Interviewer: The target is Antirepressor protein C-terminal domain-containing protein, from Nostocales.

Target sequence: MTNLIVQNINSNFVIDSRLIAEELGILHKNFKELIKTYKADFEEFGQVALETEAGDIRYAETFYYLNENQSYLSLTYSNNTPKVRRAKIHLVKAFDQAKSALKLPENYIQALEFLLVAEKEKAALALVAADAQAKLVHLTPKAEMFDVIADSGKCLKVGEVAKILSISGMGQNNLFNFLKAEGILQQDKIPYQKFVNSGHFTVVEKFNKYNNEVYLVTLVTQKGVCFIKRRLEKAGWVSNKLTA

Starting minibinder sequence: MKEKLIATVDEADRVHEHMKRVLARMGELGGDDEGLLRYFQQLYVRKQQLMAQAREYARQYQEEERRRAAS

This is the structural model for those sequences.
């Protein structure tokens, strides 16, 4: 079954035409022809442009991003079978959910309010997941993963660690904020002494030749890289092992 | 379907617990750290995406269970 993922691109909620076609149970090629055939109708609600997936242009799949009204219009060209009726309901819900998710907290107090609402929403899904877990019939393997360390004795800057981990959405700035949130780095990006003493981090002095000042640089040891990776996984960031 | 639902809910729970730690840290630092606020915003977007995905997997799972019970 298709997850209808609504994205916010340039302040517009849109959905990939491939997801709609799959939900309707029709070939994407046929769905694209429908959009092309009635392009003028779709353009009453905004620009219609064929998009290309990143990568080798010769083999890249093409698709449309459709906004909410365009998505609903596309459904009017389909017979009202039970499968199509379910797809219509699912699509409406996906856009409603995306609109709700776009409202971001603007300060600390609002963030607390949003977290409280999120606690309530989690409960319903937890019940369904618990039911599914109880009915799961297979052995749970104990997987042990050997972390890859590039060079034993080499320390890395935090930005280099972010690149090596290659976790989507976890760049240098986010990794610094993650480490601050975990109580590992102080607000000035210097690790607390216990993490230096434990061998996860080291701090070195560097000289800035442009202003003649000495500044501190936080470096991550091999042990520190493994530690950070475990903490990231615990916090819900995707492991490269799951993408292999 | 069970595996996808369980995995998605587990990931959403981990992100949620991390969101709680981010806010606790913001409070310790006076509540005005812009970096942590932006990081929380990114976590919130990710959490909402995971929740939407989990809701769809839950719907599919429940539909499969109803069909199984009706057979």

Designer: All structures and outcomes here come from a prediction model rather than measurement, so real binding may differ.

Interviewer: The first candidate changes the binder's Glu11 to Gln, where the glutamate grazes the target's Gly236 and Val238. What happens?

Designer: The modelled interaction gets stronger, and this becomes the working design. Gln11 also brushes the target's Ser239. Near the target's Glu119, the binder loses both a repulsion from Glu17 and a salt bridge from Lys20. Removing a charge may suit this spot, but the contacts give no clear explanation.

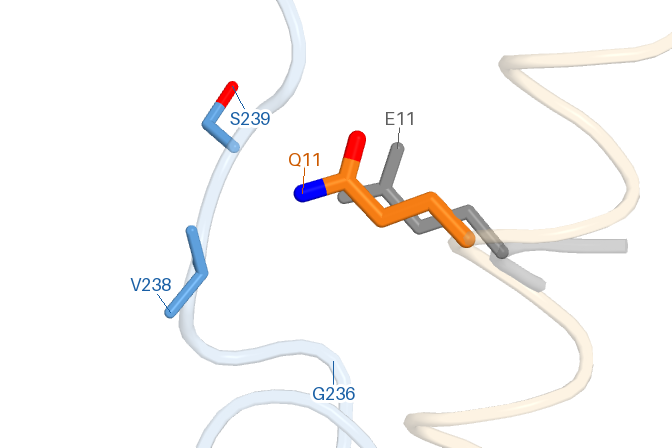
Glu11 to Gln near Gly236, Val238 and Ser239, with the old side chain gray, the new one orange and target residues blue. These views use one predicted model apiece and draw its polar contacts as dashes; the discussion ignores those that don't recur across predictions.

Interviewer: Tyr44 rests against the target's Phe114. What about Tyr44 to Phe?

Designer: The modelled interaction holds steady, so tyrosine stays. Phenylalanine keeps that contact and adds the target loop from Leu102 to Pro105. The hydroxyl seems dispensable.

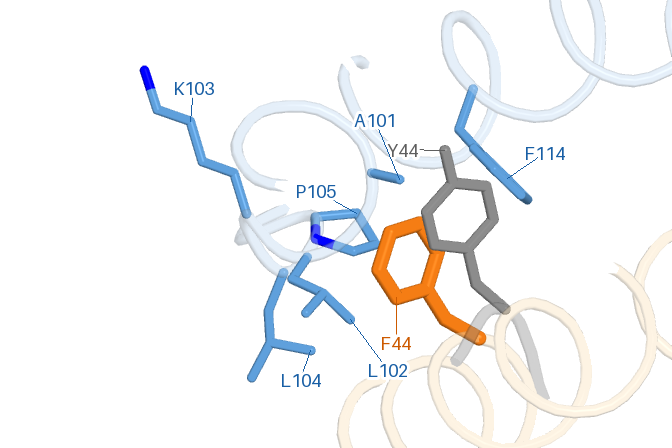
Tyr44 to Phe beside target Leu102 to Pro105 and Phe114.

Interviewer: And Leu23 to Phe, where leucine sits among the target's Tyr108, Ala111, Leu112 and Leu115?

Designer: No real change is expected, and leucine remains. The ring meets the same residues, so this hydrophobic patch apparently accepts either side chain.

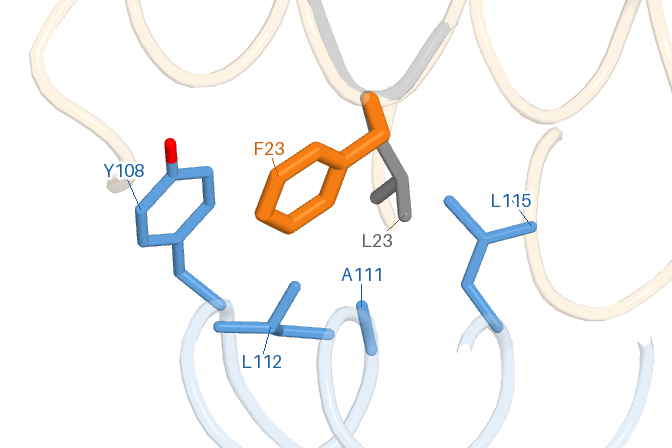
Leu23 to Phe among target Tyr108, Ala111, Leu112 and Leu115.

Interviewer: Next come Ile6 to Val and Val9 to Arg. Ile6 touches the target's Ala132, Gln133 and Leu136, and Val9 its Ala129.

Designer: The pair is expected to help, and both enter the working design. Each keeps its contacts, and the binder's Lys20 regains its salt bridge to the target's Glu119. That bridge also returns in candidates that gain nothing, so the cause is unclear.

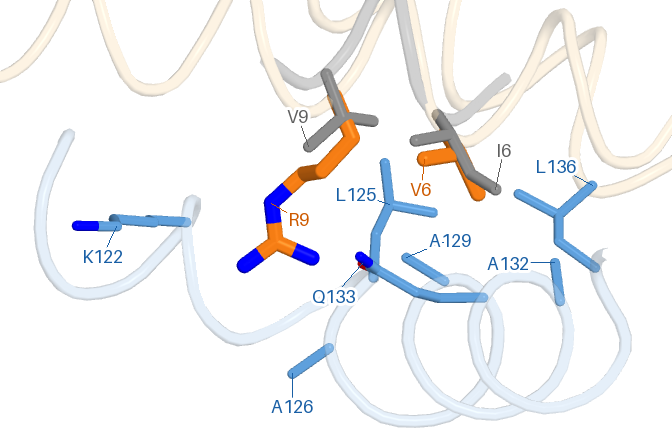
Ile6 to Val and Val9 to Arg along target Ala129, Ala132, Gln133 and Leu136.

Interviewer: What about Arg9 to Asp with Arg14 to Phe? Arg9 touches the target's Ala129, while Arg14 contacts its Lys234 and Gly236 and hydrogen-bonds to its Glu233 backbone.

Designer: The modelled interaction gets weaker, so both are dropped. Asp9 gains a salt bridge to the target's Lys122, but Phe14 cannot make the backbone bond, and the binder's Gln11 and Val15 lose their hold on the target's Gly236. That loosening may outweigh the bridge, though neither substitution is isolated.

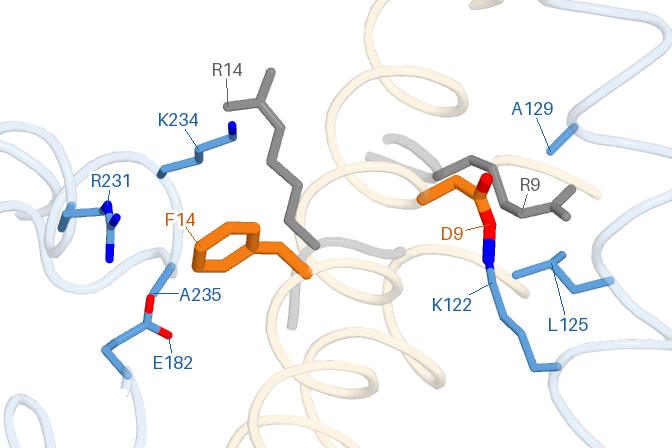
Arg9 to Asp and Arg14 to Phe near target Lys122, Ala129, Lys234 and Ala235.

Interviewer: How do Val15 to Ile and Leu37 to Phe fare? The old residues touch the target's Gly236 and Asn107, respectively.

Designer: They leave the modelled interaction about level, and neither is kept. Ile15 holds the same contact, while Phe37 adds the target's Glu106. Gains and losses elsewhere may cancel.

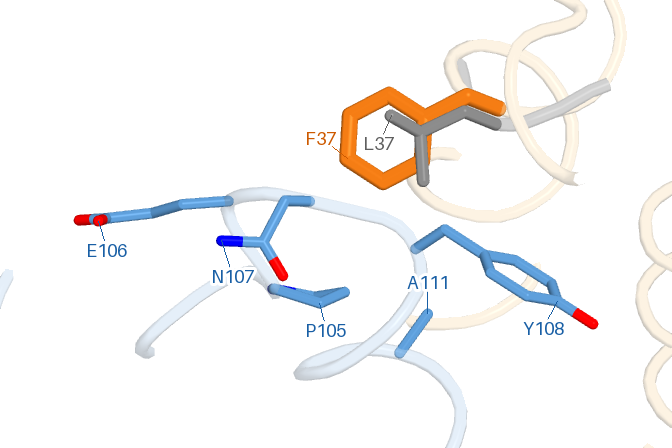
Leu37 to Phe beside target Glu106 and Asn107.

Interviewer: Met51 lies against the target's Glu121 and Leu125. What does Met51 to Leu do?

Designer: It is expected to hurt, so methionine stays. Leucine makes no steady target contact, probably because its shorter, branched side chain lacks the reach.

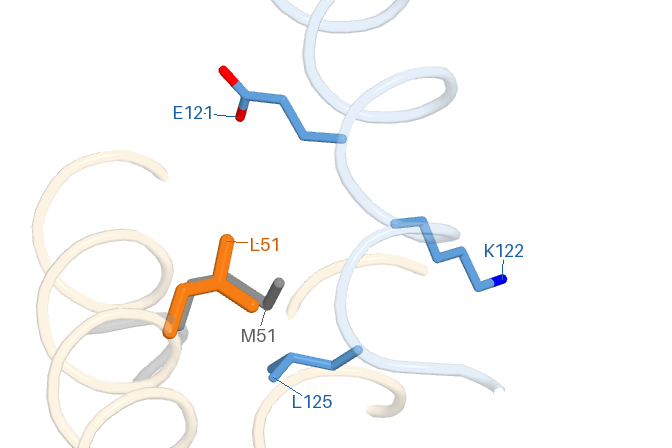
Met51 to Leu opposite target Glu121 and Leu125.

Interviewer: And His16 to Gln? Histidine touches the target's Ala118 and Lys122 and hydrogen-bonds to its Glu119.

Designer: The modelled interaction barely moves, and histidine is retained. Glutamine loses the Lys122 contact but preserves the hydrogen bond, which may be what matters here.

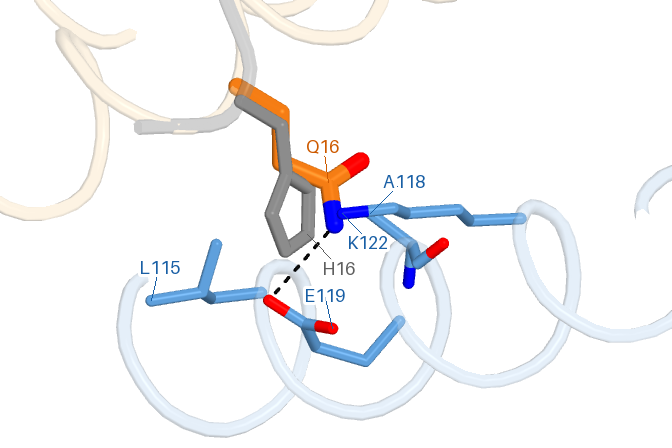
His16 to Gln beside target Ala118, Glu119 and Lys122.

Interviewer: Consider Leu36 to Met with Leu37 to Met. Leu36 meets the target's Asn177, Lys180 and Ala181, and Leu37 its Asn107.

Designer: They are expected neither to help nor to hurt, so the leucines remain. Each methionine touches only its target asparagine. The binder's Arg25 swaps hydrogen-bond partners and its Asp33 loses a salt bridge, suggesting this region tolerates some rearrangement.

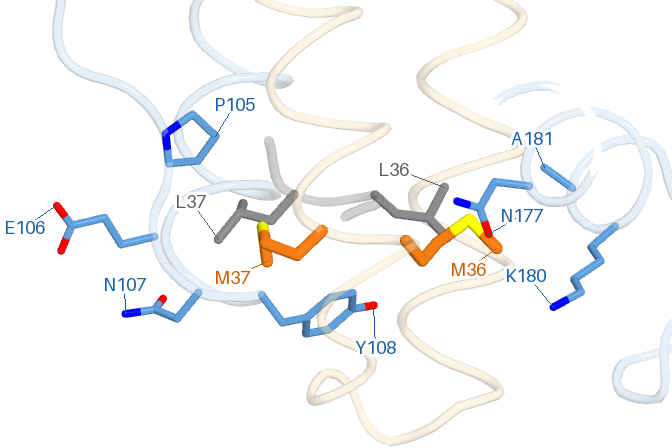
Leu36 to Met and Leu37 to Met near target Asn107, Asn177, Lys180 and Ala181.

Interviewer: What of Tyr39 to Glu with Ala58 to Leu? Tyr39 contacts the target's Asn174, Asn177, Phe178 and Trp237, hydrogen-bonding to the tryptophan. Ala58 touches the target's Val128.

Designer: The modelled interaction gets far weaker, and both are discarded. Glu39 has no steady contact, the binder shifts, and its Lys2 and Leu5 lose packing. Putting a charge in an aromatic niche is the likely cause, although the bulkier Leu58, still against Val128, could contribute.

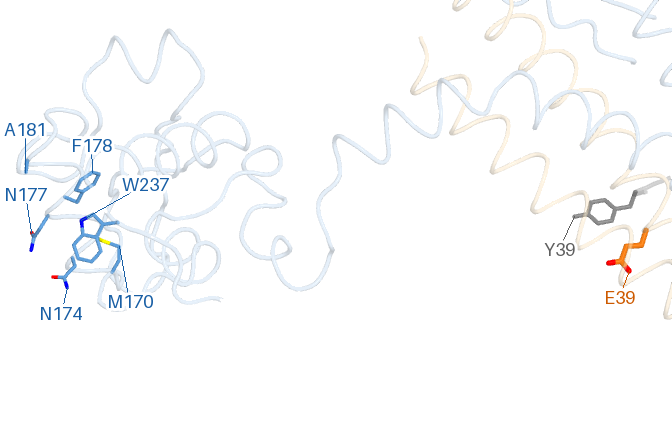
Tyr39 to Glu near target Asn174, Asn177, Phe178 and Trp237.

Interviewer: Now Arg9 to Val with Gln49 to Ala. Arg9 touches the target's Ala129, and Gln49 only skims its Gln7.

Designer: Little change is expected, and the working design stands. Val9 touches the target's Leu125 and Ala129, while Ala49 has no steady partner. Arginine therefore seems inessential at position 9.

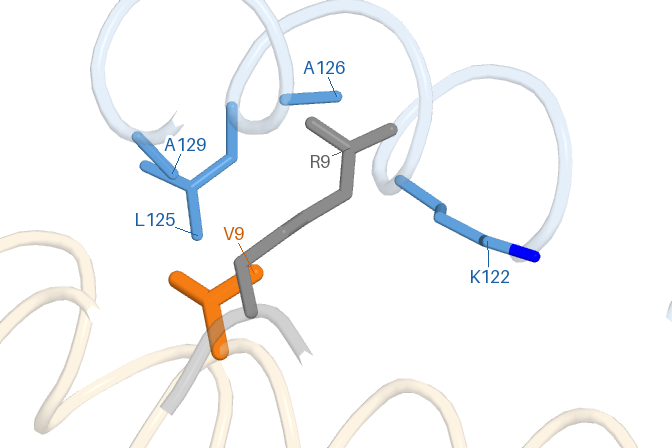
Arg9 to Val beside target Leu125 and Ala129.

Interviewer: And Arg14 to Met with Val45 to Leu? Arg14 engages the target's Glu233 backbone, Lys234 and Gly236, while Val45 touches its Asn8.

Designer: The modelled interaction stays comparable, so neither is adopted. Met14 keeps only Gly236, and Leu45 meets the target's Ala101 and Leu104. Either the arginine's hydrogen bond is dispensable or the new packing compensates.

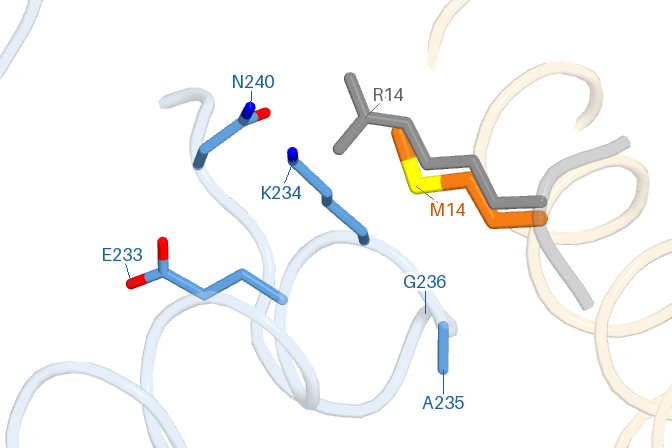
Arg14 to Met beside target Glu233 to Gly236.

Interviewer: What about Leu29 to Phe with Leu37 to Phe? These leucines touch the target's Gln187 and Asn107, respectively.

Designer: Together they are expected to help, and both join the working design. Phe29 stays on Gln187, while Phe37 spans the target's Pro105, Glu106 and Asn107. The binder's Leu23 backbone also gains a hydrogen bond to the target's Tyr108. Broader rings may cover these loops better, but Phe37 brought no gain alongside Ile15, so neither earns sole credit.

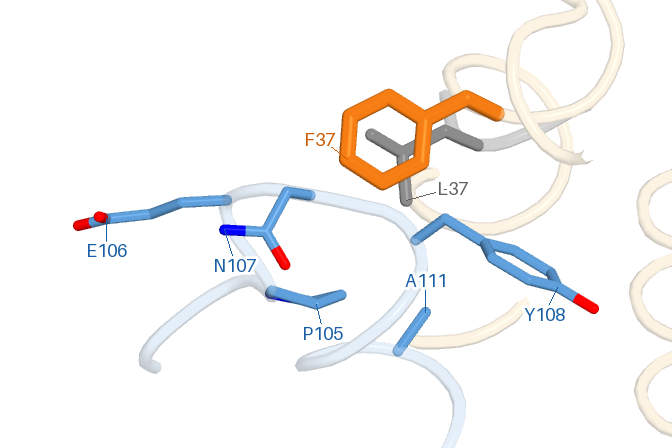
Leu37 to Phe against target Pro105, Glu106 and Asn107.

Interviewer: In this background, what does Tyr44 to Phe do? Tyrosine still touches the target's Phe114.

Designer: Again the modelled interaction is essentially unchanged, and tyrosine stays. Phenylalanine adds the target's Leu104 and Pro105, but the shared ring probably does the useful work.

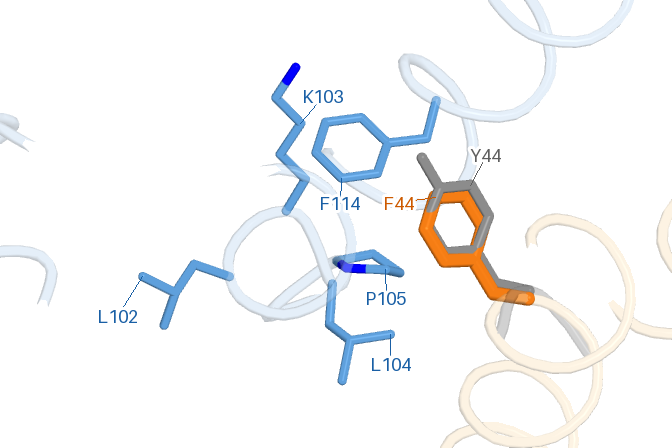
Tyr44 to Phe near target Leu104, Pro105 and Phe114.

Interviewer: Suppose Tyr44 to Phe, at that same Phe114 contact, accompanies Gln42 to Thr. Gln42 hydrogen-bonds to the target's Asn174.

Designer: No clear difference is expected, so neither is carried forward. The shorter Thr42 only grazes the target's Asn174 and Trp237, while Phe44 adds its Leu102 to Pro105 loop. The lost bond may be minor or offset by other contacts.

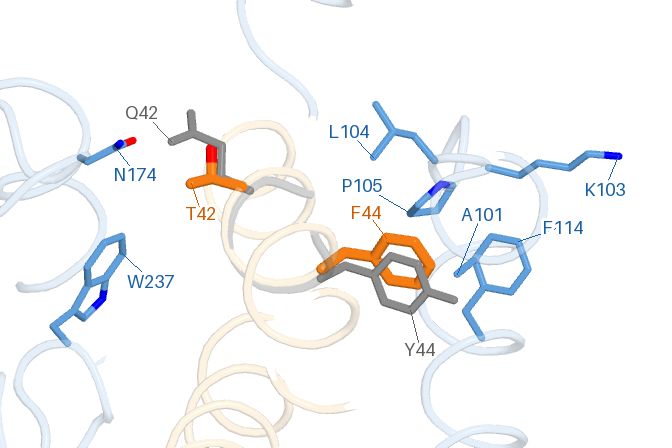
Gln42 to Thr and Tyr44 to Phe near target Leu104, Pro105, Phe114 and Asn174.

Interviewer: How does His16 to Gln fare now, with histidine still contacting the target's Ala118, Glu119 and Lys122?

Designer: The modelled interaction is much the same, and histidine remains. Glutamine hydrogen-bonds to both Glu119 and the Ala118 backbone, again suggesting that either polar side chain serves.

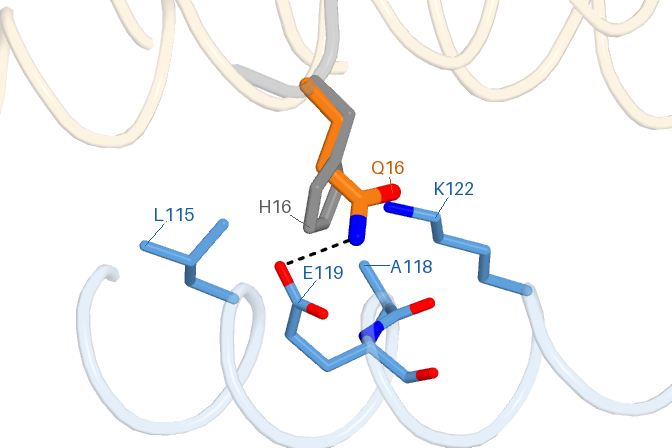
His16 to Gln near target Ala118 and Glu119.

Interviewer: And Leu36 to Met alone, where leucine lies against the target's Asn177, Lys180 and Ala181?

Designer: The expected effect is neutral, so leucine stays. Methionine keeps those contacts this time, apparently offering an equivalent nonpolar surface.

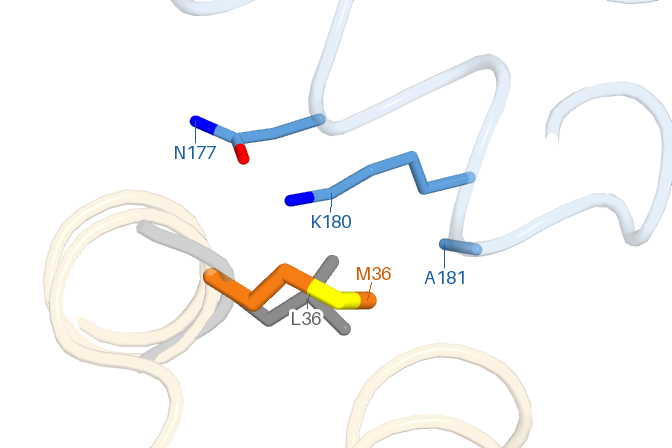
Leu36 to Met against target Asn177, Lys180 and Ala181.

Interviewer: Which design comes out best overall?

Designer: The one combining Ile6 to Val, Val9 to Arg, Glu11 to Gln, Leu29 to Phe and Leu37 to Phe. Its modelled interaction is far stronger than the starting design's, with a confidently predicted interface.

Final sequence: MKEKLVATRDQADRVHEHMKRVLARMGEFGGDDEGLFRYFQQLYVRKQQLMAQAREYARQYQEEERRRAAS

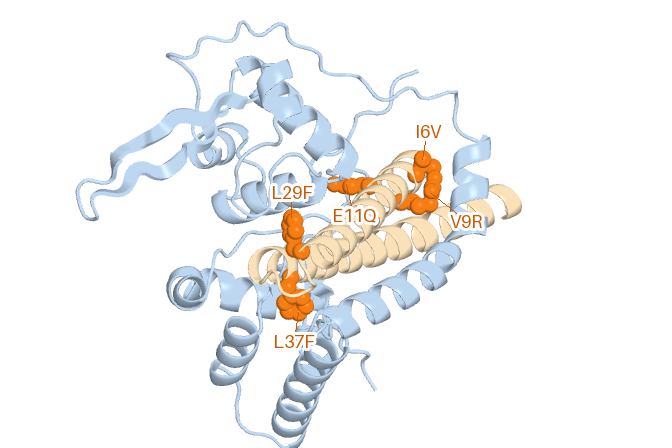
The final complex, with the target pale blue, the binder pale orange and side chains differing from the start as orange spheres.

Interviewer: So what does this target want from a binder?

Designer: The predictions favor hydrophobic packing bordered by polar contacts. On the binder, that means tyrosine at 39 against the target's Phe178 and Trp237, an aromatic ring at 44 against its Phe114, and leucine or phenylalanine at 23 by its Leu112 and Leu115. Position 36 takes leucine or methionine, and 16 takes a hydrogen-bond donor for the target's Glu119. The binder's His18, Arg21 and Arg25 also make polar contacts, though no candidate varies them.

Glutamine is favored over glutamate at 11, as are the pairs Val6 with Arg9 and Phe29 with Phe37. Methionine is preferred to leucine at 51, although its contact is not steady in the final model. The predictions argue against Asp9 with Phe14 and, most strongly, Glu39 with Leu58. Extra contacts alone often bring no predicted gain.